# Design review: a nanobody against a Pseudoalteromonas OmpA-like protein

The target was an OmpA-like domain-containing protein from Pseudoalteromonas, possibly just one domain of it.

Target sequence: MRETLFIICLLFSGAAAAATESSSQSKINKLYSYSEYGGGDVIVKLSGNGPSCLAGYWLKKTDPGFQANLSILLAAYHANKDIVVTGHTDQIWSGSSGKYCHVYSVSYR

Starting nanobody (VHH): QVQLVESGGGLVQPGGSLRLSCAASGITSSGYVAGWYRQAPGKQRELVARSLLPDPPKYADSVKGRFTISRDNDKSTVYLQMNSLKPEDTAVYYCNINRRGASSYSARESWGQGTQVTVSS

The site on the target combined largely aromatic strand residues (Tyr32, Ile43, Trp58, Tyr100, His102) with loops bearing Tyr34 to Asp41, Lys60 and Thr62, and Gln91 to Ser97. Numbering is sequential along each chain and follows no antibody scheme.

Nothing was assayed: all structures and binding outcomes were computed. A script chose the edits, making each mutant from the best design so far, called the current lead.

## CDR3 and CDR1 at the acidic loop

With Arg100→Lys in CDR3, affinity for the target was predicted to fall. The binder's arginine had formed a salt bridge with target Asp41 and rested against Gly38 and Trp58, whereas the mutant could not be placed reliably. Lysine kept the charge, so arginine's reach and flat guanidinium group probably mattered too.

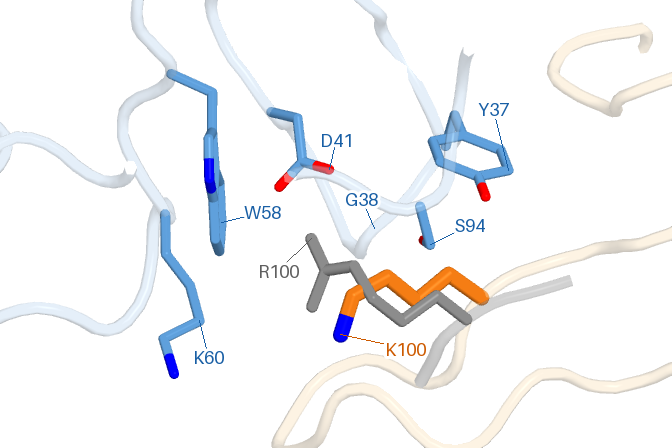
Arg100→Lys, with the old side chain gray, the new one orange, and target residues including Asp41 and Trp58 blue. Here and below, any dashes link polar atoms that lie close in one sampled model; a bond that most other predictions lack is treated as absent in the text.

Bearing Ser30→His/Ala102→Val/Ala107→Gln, the binder was expected to bind less strongly. Its Ser30 in CDR1 had hydrogen-bonded to target Glu36. In CDR3, the Ala102 backbone had bonded to target Thr62, while Ala107 was peripheral. All three side chains grew, but without a dependable pose none could be singled out.

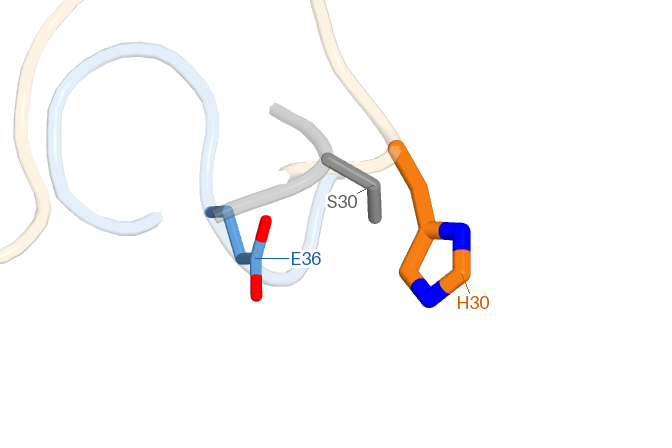
Ser30→His beside target Glu36.

## CDR2 and the aromatic patch

Pro54→Leu/Asn98→Leu likely made a better binder, and this mutant became the current lead. In CDR2, proline had touched only target Tyr34; leucine also reached Tyr32, Ile43, Trp93 and Tyr100. Binder Leu53 gained packing against target Tyr34 and Tyr37. In CDR3, residue 98 gave up its hydrogen bond to target Tyr37, and binder Gly31 and Arg50 lost bonds too. Better filling of the hydrophobic patch plausibly outweighed those losses, though neither edit was tried alone.

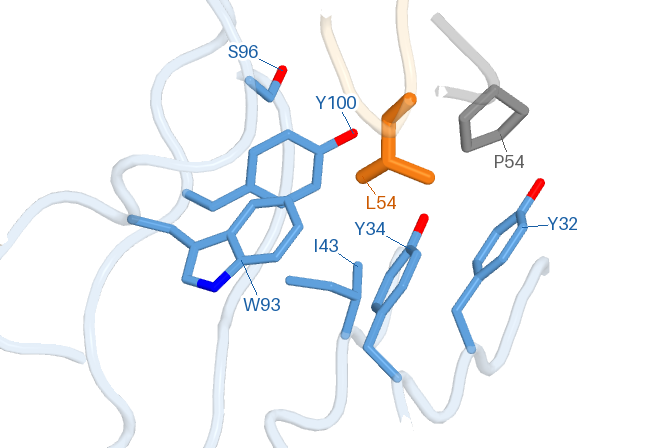
Pro54→Leu, with the designs superimposed, among target Tyr32, Tyr34, Ile43, Trp93 and Tyr100.

The Leu54→Pro/Leu98→Asp mutant was predicted to be far less able to bind. It removed leucine from the aromatic patch and yielded no trustworthy pose. Since the starting design had docked with proline there, Asp98 probably added a penalty of its own, perhaps the cost of partly burying a charge.

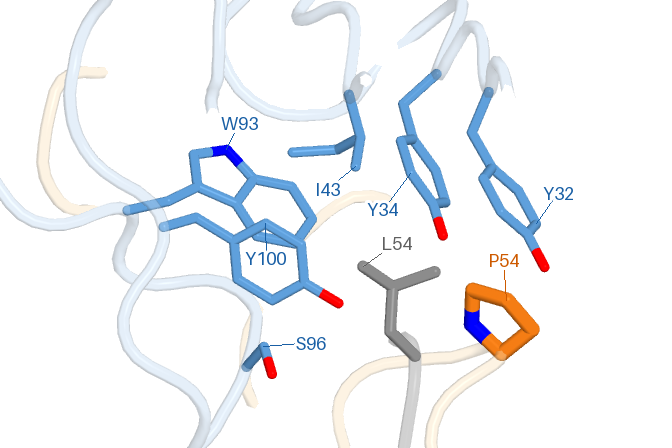
Leu54→Pro, with the designs superimposed, near target Tyr34, Ile43 and Trp93.

With Leu52→Phe/Ser104→Asn/Ala107→Val, modelled affinity decreased. In CDR2, Phe52 added target Ser97 to the existing Ser96 contact, while both CDR3 positions stayed marginal. Binder Arg100 now lay near the like charge of target Lys60, a possible cost, but the contacts offered no clear explanation.

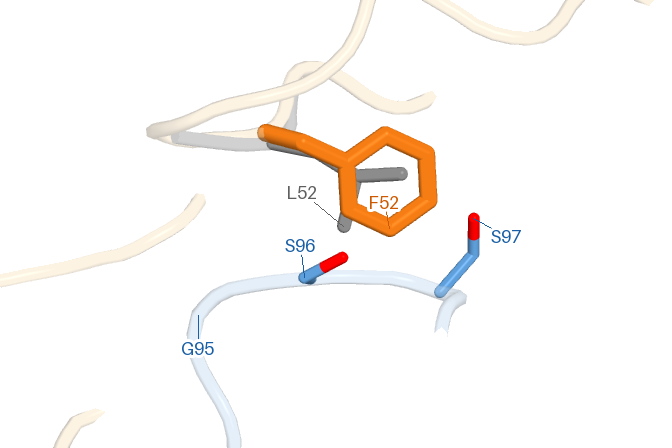
Leu52→Phe beside target Gly95, Ser96 and Ser97.

Carrying Leu52→Phe/Leu54→Asp, the binder had about the same predicted strength, so the current lead stayed. Asp54 lost packing against target Tyr32, Tyr34 and Trp93, kept Ile43 and Tyr100, and hydrogen-bonded to Ser96 and Tyr100. Those bonds, or Phe52's added contact with target Ser97, may have compensated.

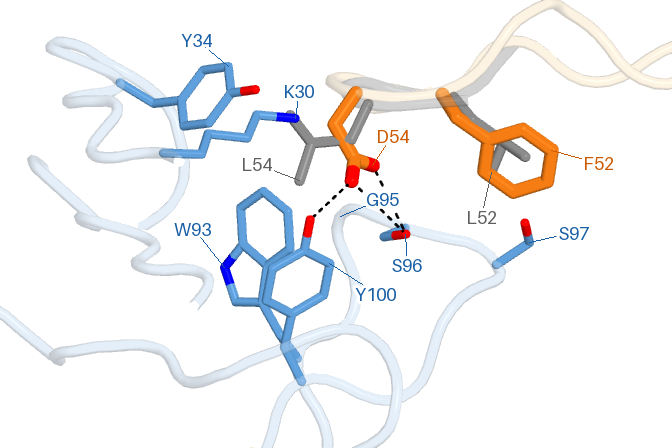
Leu52→Phe/Leu54→Asp near target Ser96, Ser97 and Tyr100.

Leu54→Phe alone gave what was likely a poorer binder than the current lead. The ring kept target Tyr32 and Tyr34 and reached Lys45, but left Ile43, Trp93 and Tyr100. A backbone bond to target Tyr34 appeared, while binder Asp55 lost its bonds to target Ser97. Phenylalanine seemed too bulky to sit where leucine had.

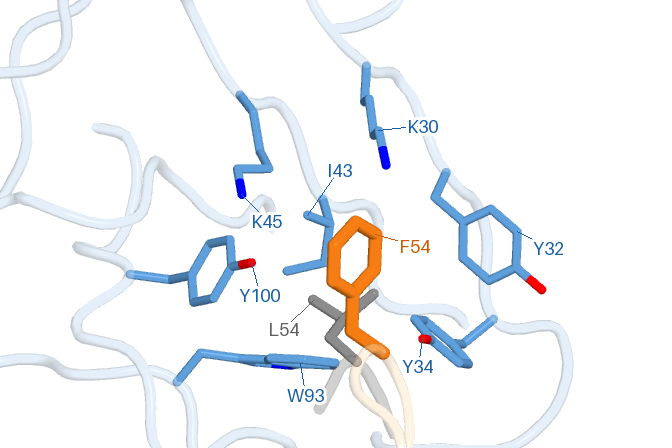
Leu54→Phe among target Tyr32, Tyr34, Ile43 and Lys45.

The Leu54→Trp/Arg100→Tyr mutant was expected to bind much more weakly. It put a still larger ring at the aromatic patch and removed the salt bridge to target Asp41. No convincing complex emerged, and either edit could have been responsible.

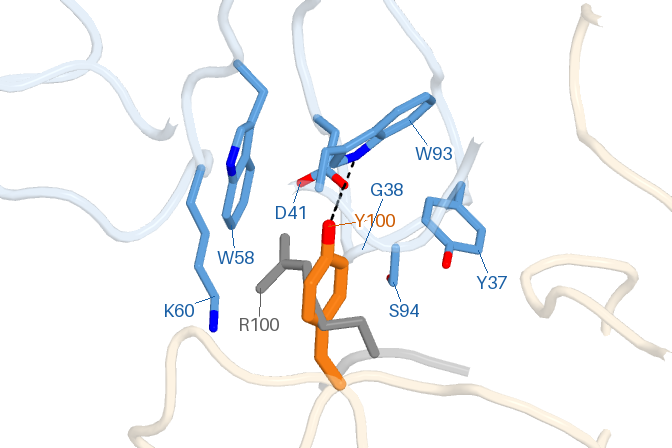
Arg100→Tyr near target Asp41, Trp58 and Lys60.

## CDR3 around target Asp41 and Trp58, and CDR2 at Gly95

With Arg100→Met/Ala107→Trp, computed affinity dropped sharply. Methionine was long and flexible but could replace neither arginine's salt bridge nor its hydrogen bond to the backbone of target Gly38. Tryptophan added bulk where alanine had only grazed target Tyr37 and Ser94. The pose was too uncertain to separate these effects.

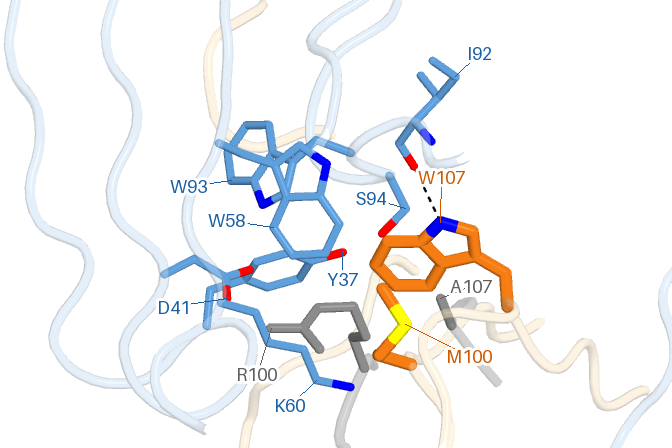
Arg100→Met/Ala107→Trp near target Tyr37, Asp41, Trp58 and Ser94.

Bearing Leu53→Ser/Leu54→Met in CDR2, the binder was predicted to hold the target less tightly. Its Leu53 had nestled against target Tyr34, Tyr37, Trp93 and Gly95, with backbone bonds to Tyr34 and Gly95. A small polar serine probably could not supply that packing, although the accompanying methionine and an unresolved pose left the cause open.

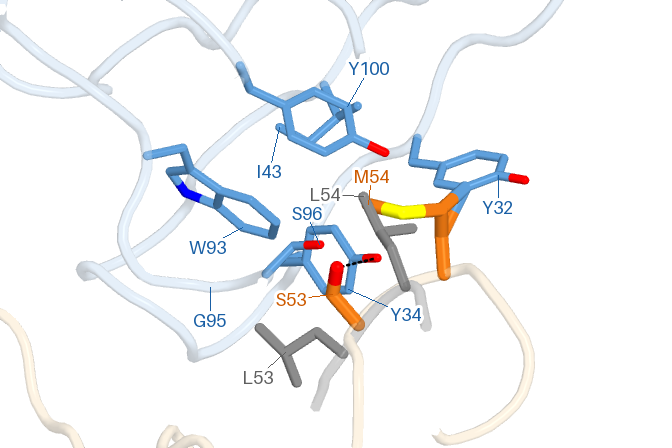
Leu53→Ser/Leu54→Met near target Tyr34, Ile43, Trp93 and Gly95.

Arg100→Gln/Tyr105→Lys in CDR3 likely made a far poorer binder. Neutral glutamine could not form a salt bridge with target Asp41, and lysine replaced a ring lying against target Gln91, possibly bringing positive charge near target Lys60. No reliable pose was available to check either idea.

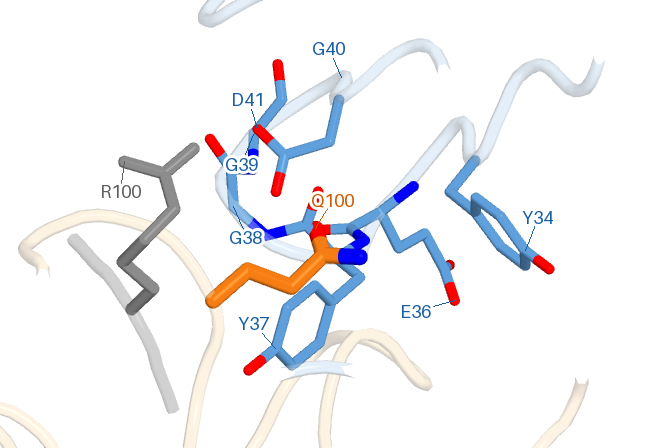
Arg100→Gln, with the designs superimposed, beside target Tyr37, Gly38 and Asp41.

The single Arg100→Tyr mutant was modelled as far less able to bind, and its placement was uncertain. An aromatic ring apparently could not stand in for a side chain that paired with target Asp41, bonded to Gly38 and lay against Trp58 and Lys60. This edit alone could account for the earlier Leu54→Trp/Arg100→Tyr result.

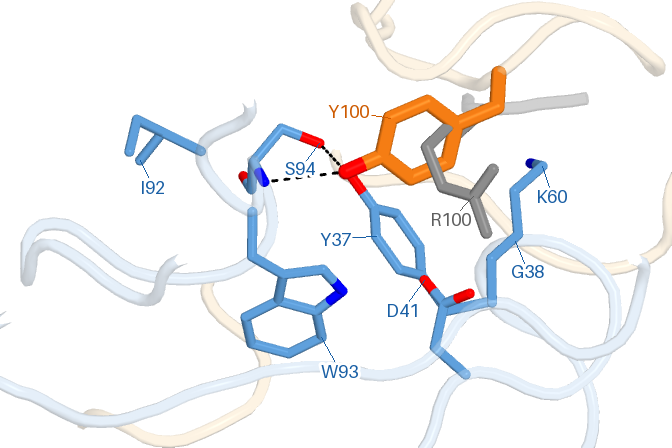
Arg100→Tyr beside target Tyr37, Gly38, Asp41 and Lys60.

With Tyr105→Ile, predicted affinity rose, and the edit was carried forward. In the preceding lead, tyrosine had packed only against target Gln91. Isoleucine also met Trp58, Lys60 and His102, recovering contacts that tyrosine had made in the starting design. A compact, branched hydrophobic side chain seemed to fit this surface better.

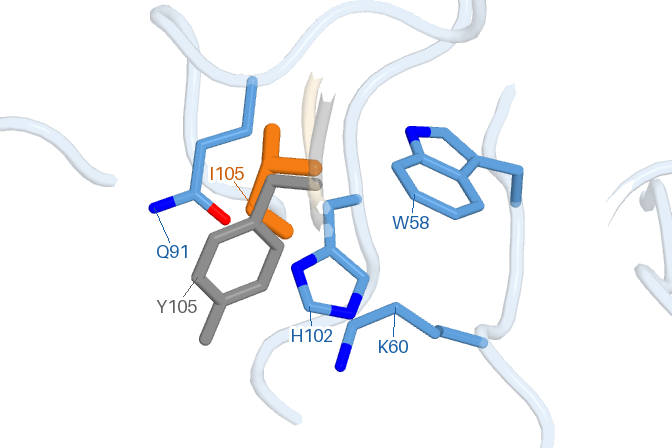
Tyr105→Ile among target Trp58, Lys60, Gln91 and His102.

## CDR1 and CDR3 along target Glu36 to Asp41

Bearing Ser30→Ala/Gly31→Leu/Arg100→Thr, the binder was expected to bind far less strongly. Ala30 lost the hydrogen bonds to target Glu36, although binder Ser29 picked one up, and Leu31 only brushed the loop. Thr100 made backbone bonds to target Tyr37 and Ser94 but no salt bridge. Binder Ala102 and Ile105 also lost contacts, suggesting a wider loosening of CDR3.

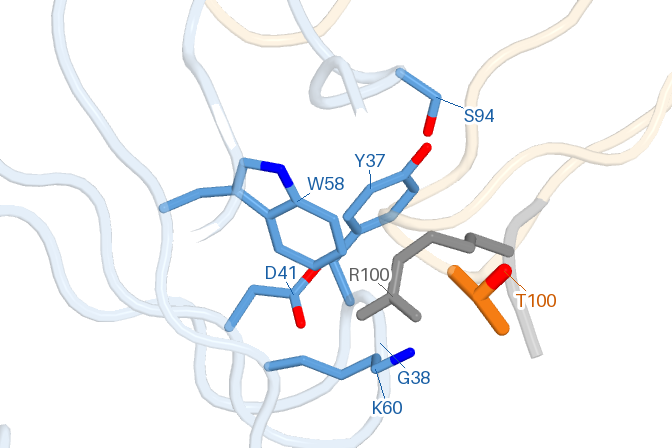
Arg100→Thr near target Tyr37, Asp41 and Ser94.

Ser29→Asn/Arg100→Leu gave a much poorer predicted binder than the current lead, with no credible pose. Binder Ser29 had leaned on target Glu36. Leucine's inability to make arginine's polar contacts was the likelier cause, given the other edits at that position.

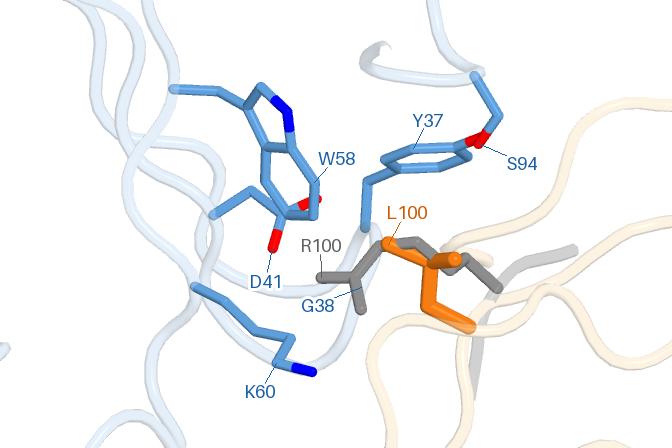
Arg100→Leu near target Gly38, Asp41 and Trp58.

The Val33→Pro/Asp55→Glu/Arg100→Gly mutant, edited in every CDR, was computed to be far less able to bind. Pro33 still touched target Tyr37 and Gly95, and Glu55 kept the bonds to target Ser96 and Ser97. Glycine surrendered all of arginine's side-chain contacts, probably the main loss. The pose also shifted, and binder Ser30 lost its bonds to target Glu36.

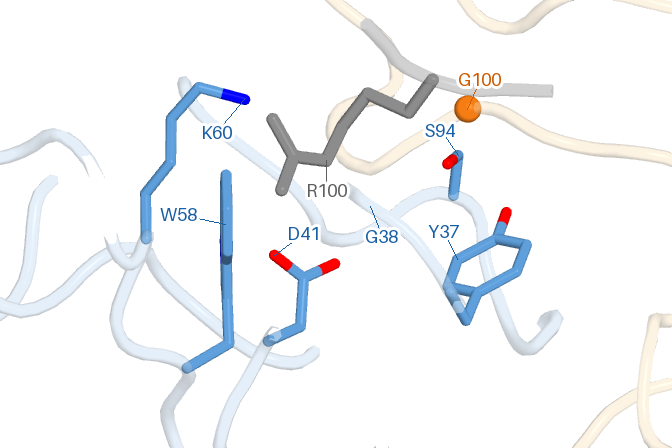
Arg100→Gly near target Tyr37, Asp41, Trp58 and Ser94.

## The CDR2 face and the CDR3 tip

With Leu54→Phe/Ala102→Leu, affinity was predicted to fall steeply. Phe54 lost target Tyr34, Trp93 and Ser96 while gaining Lys45. Leu102 kept the backbone bond to target Thr62 and added contact with Gly39. Both Phe54 mutants thus lost target Trp93, consistent with a poor fit, though the contacts did not explain the larger drop here.

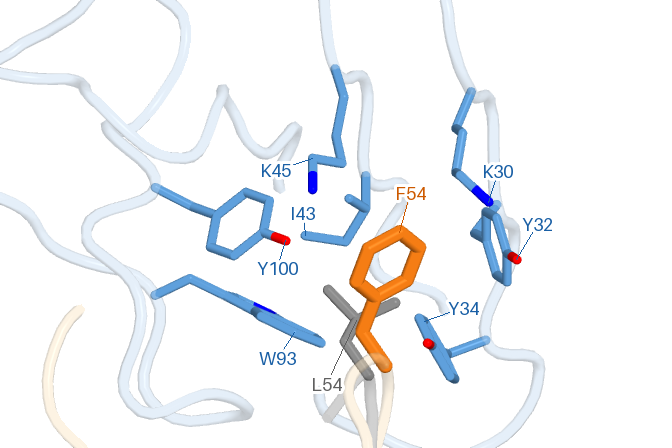
Leu54→Phe among target Tyr32, Ile43, Lys45, Trp93 and Tyr100.

Carrying Leu52→Phe/Asp55→Ala/Ser103→Gln, the binder was predicted to bind more strongly and became the current lead. Phe52 spread across target Gly95, Ser96 and Ser97, while Ala55 gave up the bonds to those serines. Binder Leu54 traded packing against target Tyr34 and Ser96 for backbone bonds to Gly95 and Ser96. In CDR3, Gln103 settled against target Thr62, which serine had scarcely reached. Earlier Phe52 mutants had brought no gain, so the combination may have mattered.

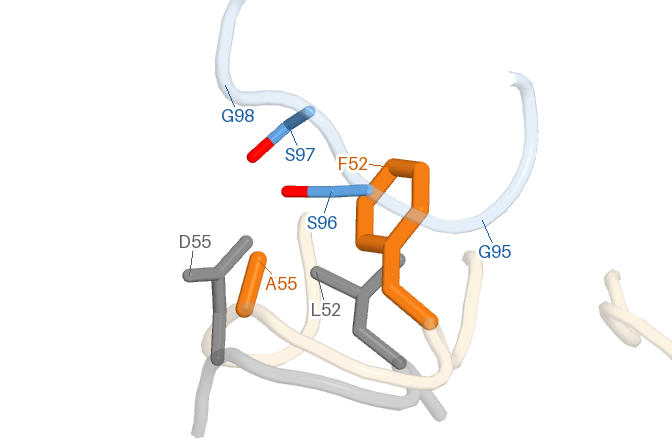
Leu52→Phe/Asp55→Ala beside target Gly95, Ser96 and Ser97.

## What the target wants from a binder

The best design carried Leu52→Phe/Pro54→Leu/Asp55→Ala/Asn98→Leu/Ser103→Gln/Tyr105→Ile. It was predicted to bind far better than the start, with moderate confidence in its modelled interface.

Final sequence: QVQLVESGGGLVQPGGSLRLSCAASGITSSGYVAGWYRQAPGKQRELVARSFLLAPPKYADSVKGRFTISRDNDKSTVYLQMNSLKPEDTAVYYCNILRRGAQSISARESWGQGTQVTVSS

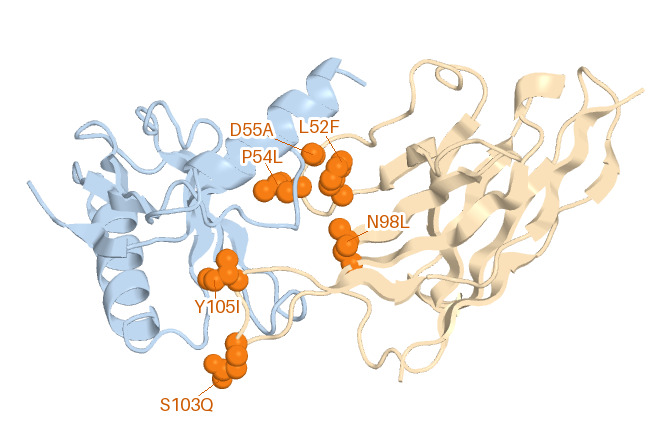
The whole final complex, with the target pale blue, the binder pale orange and side chains that differ from the start as orange spheres.

Above all, the predictions favored arginine at binder position 100, paired with target Asp41 and lying against Trp58. They also favored medium-sized aliphatic side chains against the aromatic surfaces: Leu53 at target Tyr34, Tyr37 and Trp93, Leu54 at target Tyr32, Ile43, Trp93 and Tyr100, and Ile105 at target Trp58 and His102. Of the retained edits, only Tyr105→Ile was tested alone; Phe52, Ala55 and Gln103 were favored as a set. Hydrogen bonds from binder Ser30 to target Glu36, and from the Ala102 backbone to target Thr62, persisted in the best design.

The predictions argued against replacing binder Arg100, even with lysine, and against large rings at position 54, although aspartate was tolerated there alongside Phe52. More tentatively, they disfavored serine at binder position 53 and aspartate at 98.